The target was a bacterial DUF1841 family protein: MHYDPFEVPDPKSWLALDEQERLDLTRDYHRRARIRVPNGAEELHALFHTVVETQIALGDATPAQRTAKRLMDEGLDRHEAIHAIGSVLAEHIHDLMTKPHPSGNRNPAYFAALENLTAESWRQSG

The starting nanobody, numbered sequentially along its chain, was: QVQLVESGGGLVQPGGSLRLSCAASGITFSVKTMGWYRQAPGKQRELVARSNFLGRTNYADSVKGRFTISRDNDKSTVYLQMNSLKPEDTAVYYCNILWFNFKSDKYYDSWGQGTQVTVSS

A model of the two together, with the target as the first chain:
């Protein structure tokens, strides 16, 4: 299996991989794209790709799939959509990892932030 | 412009405590691993404590149980609480933030200017 953020991976094939296999595919993409990575930093970026892609592959279990579709309808390419979602995830990942939600893997603040994300807000940022 | 501003260093007696702070500005749309390194005269810079973006912490063996790293992601600030200080802890302490920017698609390795910690009677 080959990872390219511009292409939608087959959800069943993607979900059948373990987490290390997904990380390896994403790291391979970053190497082929010649993204310069400081020593010890490779997992920072690659992990967010794998988490966002996994959320998308899970369909309606999170807002990620519909958010990605909406962002692309609004003019982002798929790679940009993954990064926009990843930036929202990064703002919430510490809370997700350190403040367990009673229902398990849900975070209403993260989901609400995804629903509010727009291509315009992404383009205007930074 | 990215800026890291360290504070909290100084002179303290053995057994004392200090709390270092590092406030970062100009880091946006990013995931960060934040940490503290130190360099004593004539020695190589070494990791003291690191907090990755998932909240996992790593400590040098020499400081385990005495030092605690913490972070405030809302303020982009990392702290190092240093208790039971020893003369061997005397060094310049550097804040480090290793970060990835989702907008620029680039990695950055940012360092503070250093703050002196001196433990001496």
């Amino acid at each position: 299996m080959h990872y390219d953020p511009f292409e939608v991976p087959d959800p069943k094939s993607w979900l059948a991989l373990d987490e290390q296999e997904r990380l390896d595919l994403t790291r391979d993409y970053h190497r082929r794209a010649r993204i310069r990575v400081p020593n010890g930093a490779e997992e920072l970026h690659a992990l967010f790709h794998t988490v966002v892609e996994t959320q998308i592959a899970l369909g309606d279990a999170t807002p990620a799939q519909r958010t990605a579709k909406r962002l692309m309808d609004e003019g982002l390419d798929r790679h940009e959509a993954i990064h926009a979602i990843g930036s929202v995830l990064a703002e919430h990942i510490h809370d997700l990892m350190t403040k367990p939600h009673p229902s398990g893997n849900r975070n209403p603040a993260y989901f609400a932030a995804l629903e509010n994300l727009t291509a315009e807000s992404w383009r205007q940022s930074g | 412009q990215v800026q890291l501003v360290e504070s909290g260093g100084g002179l303290v007696q053995p057994g004392g405590s200090l709390r270092l702070s590092c406030a970062a500005s100009g880091i946006t749309f990013s995931v960060k691993t934040m940490g503290w390194y130190r360099q004593a005269p004539g020695k190589q810079r070494e990791l003291v404590a690191r907090s990755n973006f998932l909240g996992r912490t790593n400590y040098a063996d020499s400081v385990k149980g005495r030092f605690t790293i913490s972070r405030d992601n809302d303020k982009s600030t990392v702290y190092l609480q240093m208790n039971s200080l020893k003369p061997e802890d005397t060094a310049v302490y550097y804040c480090n933030i290793l970060w990835f920017n989702f907008k620029s698609d680039k990695y950055y390795d940012s360092w503070g200017q250093g703050t002196q910690v001196t433990v001496s009677s």

Every structure and outcome here was a computed prediction, with nothing measured in the laboratory.

The first mutant combined L54I in CDR2 with F102Y in CDR3. Leu54 had rested on target Ile93 and Met97, while Phe102 lay against target Phe48, His83, Gly86 and Ser87 and made a backbone hydrogen bond to His83. The result was a predicted loss, leaving the starting nanobody as the working design. The mutant could not be placed reliably. An added hydroxyl may have suited Phe102's site poorly, but either edit could have been responsible.

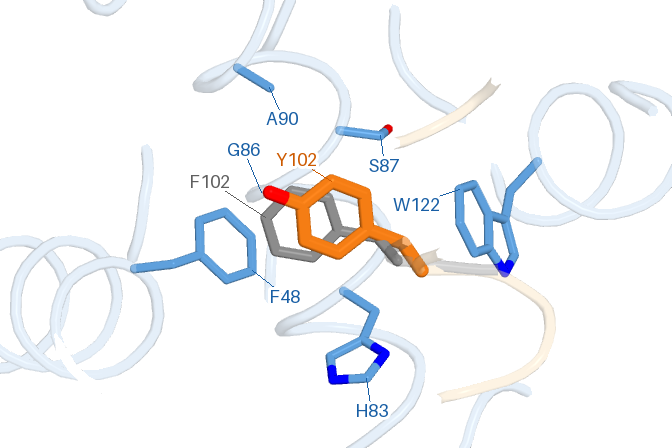
F102Y beside target Phe48, His83, Gly86 and Ser87, with the old side chain gray, the new one orange and target residues blue. Dashes in these pictures mark polar contacts in a single prediction; the discussion ignores those that don't recur across predictions.

The second mutant carried F53L and G55A in CDR2. Phe53 had touched target Leu44, Leu47, Phe48 and Ile93; Gly55 had no lasting partner. Predicted binding was essentially unchanged, and neither edit was kept. Leu53 still reached target Phe48 and Ile93, and Ala55 stayed unengaged, suggesting that this nonpolar patch did not require a ring at position 53.

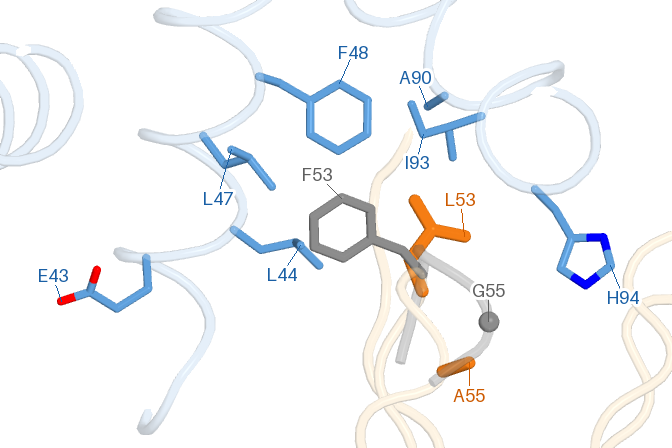
F53L and G55A, with target Leu44, Leu47, Phe48 and Ile93.

Next came L98D and F102S in CDR3. Leu98 had skimmed target Pro38 through Ala41 and Leu44, and Phe102 had covered the site around target Phe48 and Gly86. A large predicted loss followed, with no dependable binding geometry. Serine probably left the ring's space unfilled, though the aspartate may also have contributed.

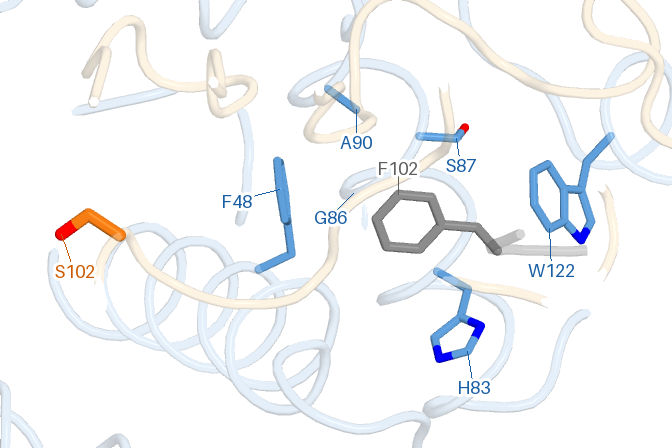
F102S laid onto the earlier design's pose, near target Phe48, His83 and Gly86.

W99F and F100H altered neighboring CDR3 rings. Trp99 had only grazed target Leu44, whereas Phe100 sat against target His45 and His83. The pair gave a predicted loss and an uncertain complex. A smaller, more polar histidine might have packed less well than phenylalanine, but its effect was not separated from that of W99F.

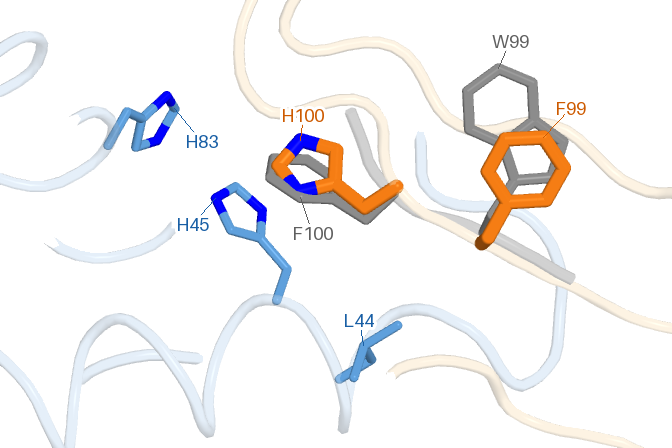
F100H and W99F, with target Leu44, His45 and His83.

The fifth mutant paired F29W in CDR1 with D105N in CDR3. Phe29 had leaned on Trp122, Ser125 and Gly126 at the target's C terminus, and Asp105 on target His83. A loss was predicted. Without a trustworthy structure, the cost of a bulkier ring could not be distinguished from that of removing a negative charge.

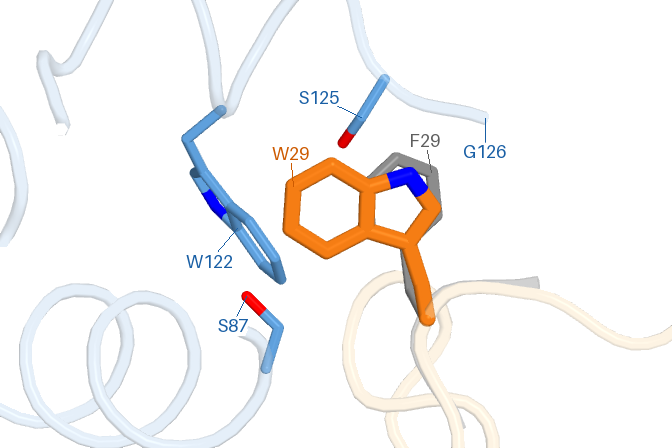
F29W near target Trp122, Ser125 and Gly126.

W99V and Y107V replaced two CDR3 aromatics with valine. Trp99 had brushed target Leu44, and Tyr107 had spread across target Ile35, Val37, Pro38, Ala41 and His45. This mutant showed a predicted loss and settled into no clear position. Valine was plausibly too short to cover the surface that tyrosine had spanned.

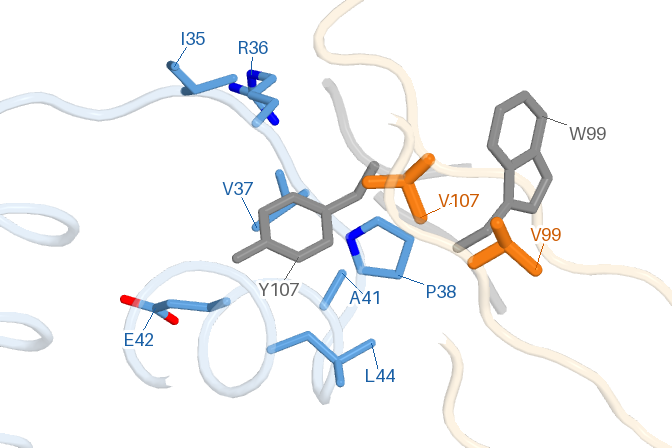
Y107V and W99V, with target Ile35, Val37, Pro38, Ala41 and Leu44.

The seventh mutant joined R50H in CDR2 to L98E in CDR3. Arg50 had made no consistent contact, and Leu98 had lain loosely beside target Pro38 through Ala41 and Leu44. The outcome was a predicted gain, and both edits entered the working design. The nanobody shifted: Glu98 met target Pro38 and hydrogen-bonded to the backbone of Gly40 and Ala41, while His50 lightly touched target Asn39 and Gly40. Binder Thr33 also gained a hydrogen bond to the Gly40 backbone. Gly40 begins a target helix, where free backbone NH groups suit a carboxylate. That pairing offered a likely explanation, although L98E was never tested alone and the shorter aspartate had appeared only alongside F102S.

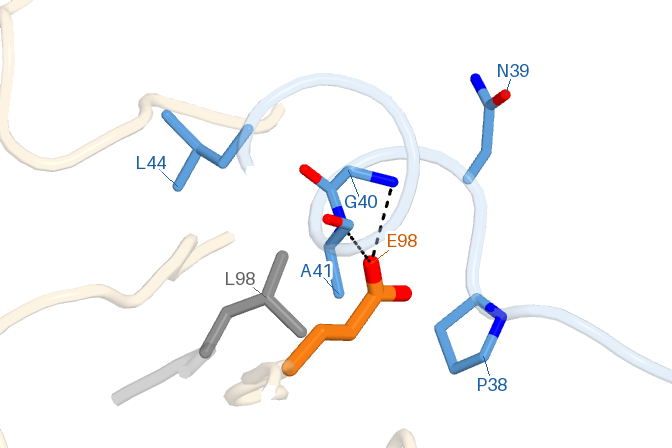
L98E beside target Pro38, Asn39, Gly40 and Ala41.

On this background, T33F in CDR1 was combined with F100L. Thr33 had nestled against target Gly40 and bonded to its backbone; Phe100 had contacted target His45 and His83. The predicted loss was large, and no credible arrangement emerged. Phenylalanine lacks threonine's hydroxyl and may have crowded the helix tip, while leucine offered the histidines no flat ring.

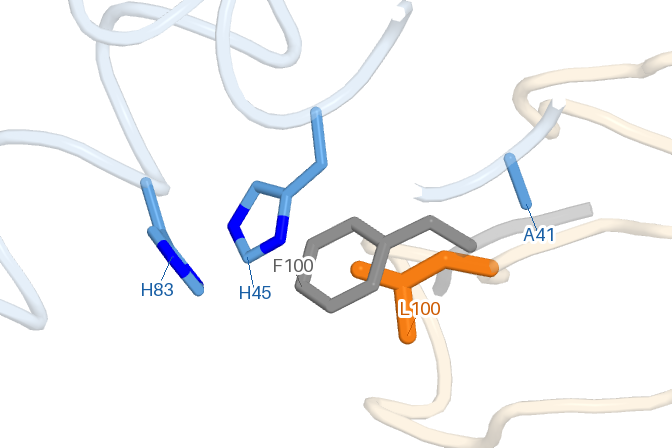
F100L superimposed on the earlier design's pose, with target Ala41, His45 and His83.

The ninth mutant contained S30T in CDR1 and Y107P. Ser30 had touched target His94. Tyr107 had lain along target Arg34, Val37, Pro38, Ala41 and Glu42 and hydrogen-bonded to His45. These edits brought a large predicted loss, leaving the complex unresolved. Proline removed a broad contact surface and may also have distorted CDR3, making it the likelier cause.

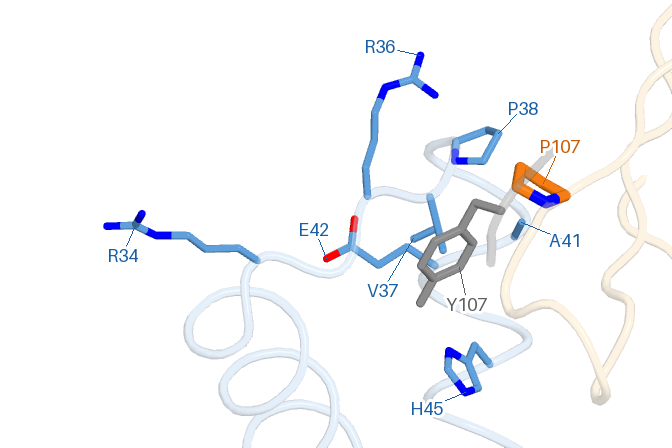
Y107P near target Arg34, Val37, Pro38, Glu42 and His45.

K32Y in CDR1 was then paired with F102W. Lys32 had scarcely reached target Leu44, and Phe102 still occupied its site by target Phe48, His83, Gly86 and Ser87. A gain was predicted, so this mutant became the working design. Tyr32 lay against target His94 and hydrogen-bonded to it. Trp102 preserved the old ring's contacts and extended to target His45, while binder Phe29 regained contact with the target's C terminus. Fuller aromatic packing probably helped, but neither edit could be credited alone.

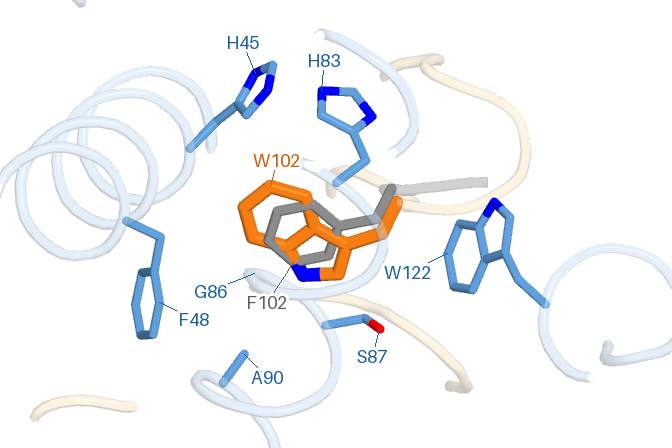
F102W among target His45, Phe48, His83, Gly86 and Ser87.

The eleventh mutant placed two prolines in CDR3, E98P and D105P. Glu98 had bonded to the backbone of target Gly40, and Asp105 had abutted target His83. There was a large predicted loss, with no reliable placement. Proline could not reproduce the carboxylate's hydrogen bond, and the two backbone restraints may have reshaped the loop.

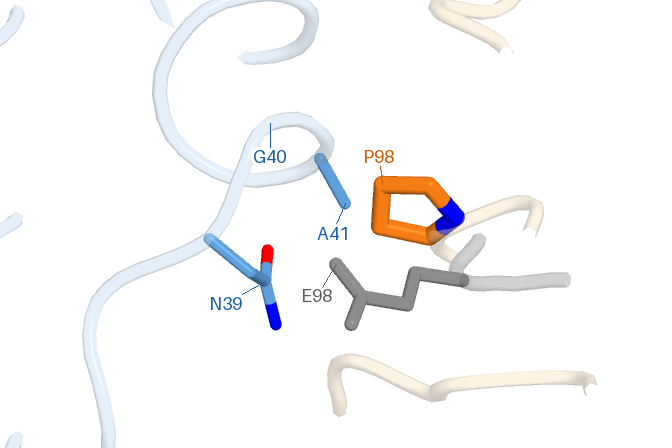
E98P beside target Asn39, Gly40 and Ala41.

Y32Q and W99S followed. Tyr32 had engaged target His94 through both packing and a hydrogen bond, whereas Trp99 had just skirted target Asn39 and Ala41. The prediction was a loss. Gln32 left His94 and merely grazed target Leu44, and Ser99 stayed marginal near target Ala41. Losing the tyrosine contact seemed a reasonable cause. However, every mutant replacing Trp99 had lost ground, so that residue may have supported the loop's shape.

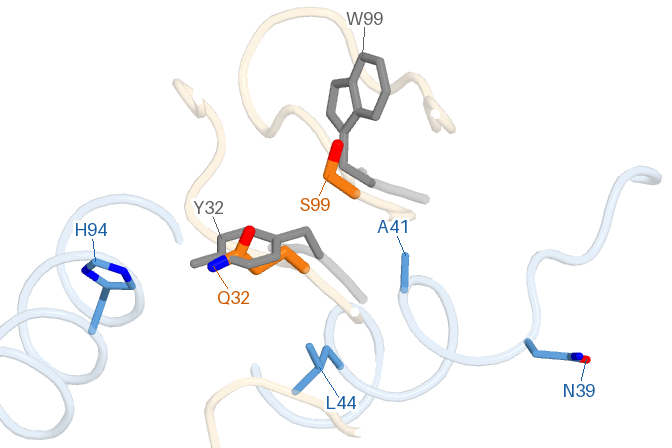
Y32Q and W99S, with target Asn39, Ala41, Leu44 and His94.

The thirteenth mutant carried L54P and Y107R. Leu54 by then rested on target Leu44, and Tyr107 covered target Arg34, Arg36, Asn39, Ala41, Glu42 and His45. Together the edits produced a predicted loss. Pro54 met target Ile93 and Met97, and binder Phe29 left the C terminus. Arg107 retained the hydrogen bond to target His45 but packed only against Ala41, suggesting that the bond could not replace tyrosine's broad coverage.

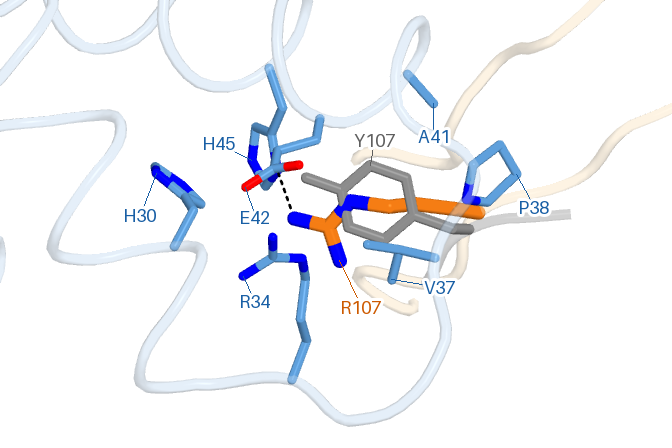
Y107R near target Arg34, Ala41, Glu42 and His45.

F100Y was next tested with the reversion W102F. Phe100 had touched target His45 and His83, and Trp102 had spanned those histidines along with target Phe48, Gly86 and Ser87. The predicted effect was neutral, and the working design stood. Tyr100 hydrogen-bonded to target His45, Phe102 kept all of tryptophan's partners except His45, and binder Tyr32 lost target His94. Either ring thus appeared workable at position 102, although the new bond might have masked a cost.

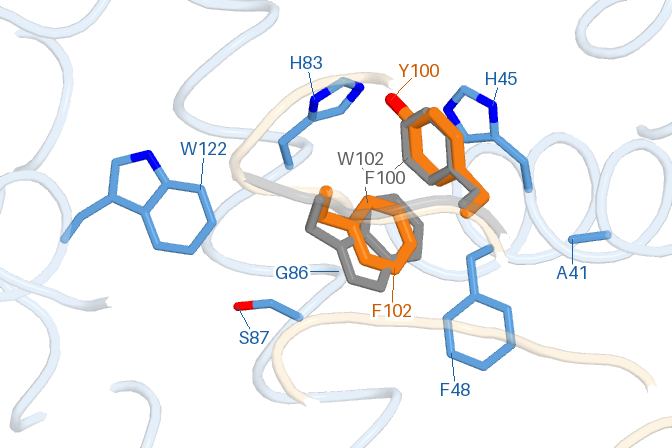
W102F and F100Y, with target His45, Phe48, His83, Gly86 and Ser87.

The fifteenth mutant combined T33Q with W102T. Thr33 had sat against target Gly40 and bonded to its backbone, while Trp102 had filled the site around target Phe48 and Gly86. A predicted loss resulted, and the nanobody moved. Gln33 kept the bond without the packing. Thr102 held its backbone bond to target His83 and added a hydrogen bond to Ser87, but lay only against Phe48. Polar contacts apparently did not repay the lost packing.

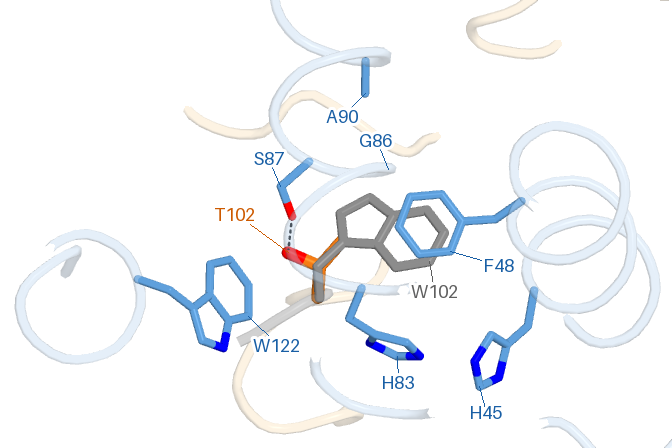
W102T among target His45, Phe48, His83, Gly86 and Ser87.

F53I and R56F were made together in CDR2. Phe53 had come to rest on target Phe48, Ala90 and His94, and Arg56 had no stable partner. The mutant gave a predicted gain, and both edits were retained. Ile53 contacted target His94 and Thr98, while Phe56 only brushed target Leu47. Binder Ser30 gained target Ala90 and His94, and binder Val31 reached target His45, although Phe29 released the C terminus. The smaller residue at 53 may have let CDR1 settle differently, but the earlier mutant with leucine there had been neutral, and the contacts did not establish a cause.

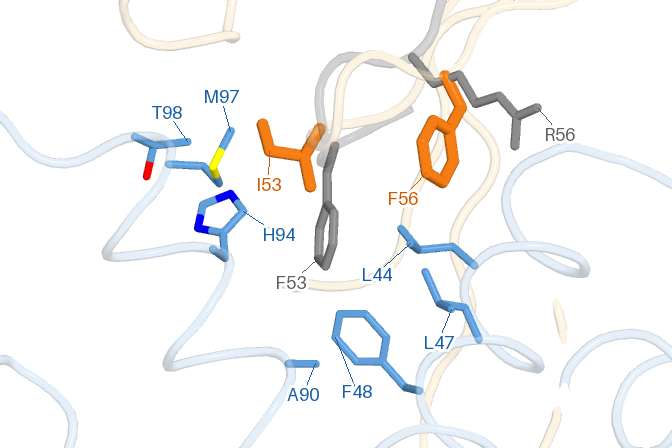
F53I and R56F, with target Leu47, Phe48, Ala90, His94 and Thr98.

This working design was the best overall, with a confidently modelled interface and a large predicted gain over the start. It carried K32Y, R50H, F53I, R56F, L98E and F102W: QVQLVESGGGLVQPGGSLRLSCAASGITFSVYTMGWYRQAPGKQRELVAHSNILGFTNYADSVKGRFTISRDNDKSTVYLQMNSLKPEDTAVYYCNIEWFNWKSDKYYDSWGQGTQVTVSS

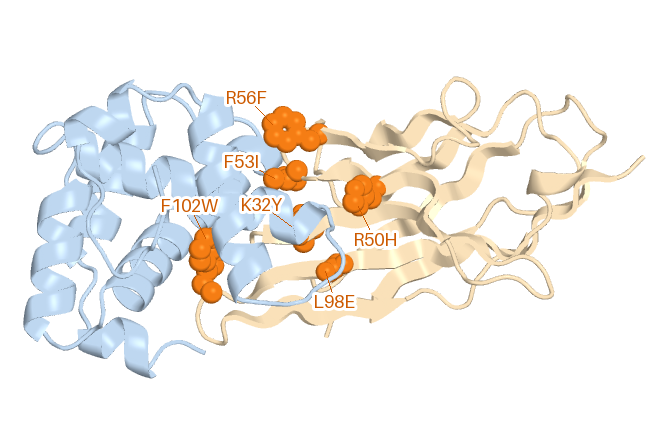
The whole final complex, with the target pale blue, the binder pale orange and side chains differing from the start as orange spheres.

For this target, the predictions favored an interface built around CDR3. Binder position 102 suited tryptophan or phenylalanine against target Phe48, His83, Gly86 and Ser87. Position 100 suited phenylalanine or tyrosine beside target His45, position 107 a tyrosine spread around target Ala41 and His45, and position 98 a glutamate near the start of the helix, where it finally bonded to target Asn39. In the final model, binder Asp105 formed a salt bridge with target Arg34, and binder Lys103, never edited, bonded to the backbone of target Trp122, Arg123 and Ser125.

Outside CDR3, the predictions favored Tyr32 against target His94, a compact Thr33 against target Gly40, and nonpolar residues at 53 and 54 facing target Leu44, His94, Met97 and Thr98. They disfavored prolines in CDR3, replacements for Trp99, and small or strongly polar side chains in place of the contacting CDR3 rings. Because the edits came in pairs, each preference remained an inference.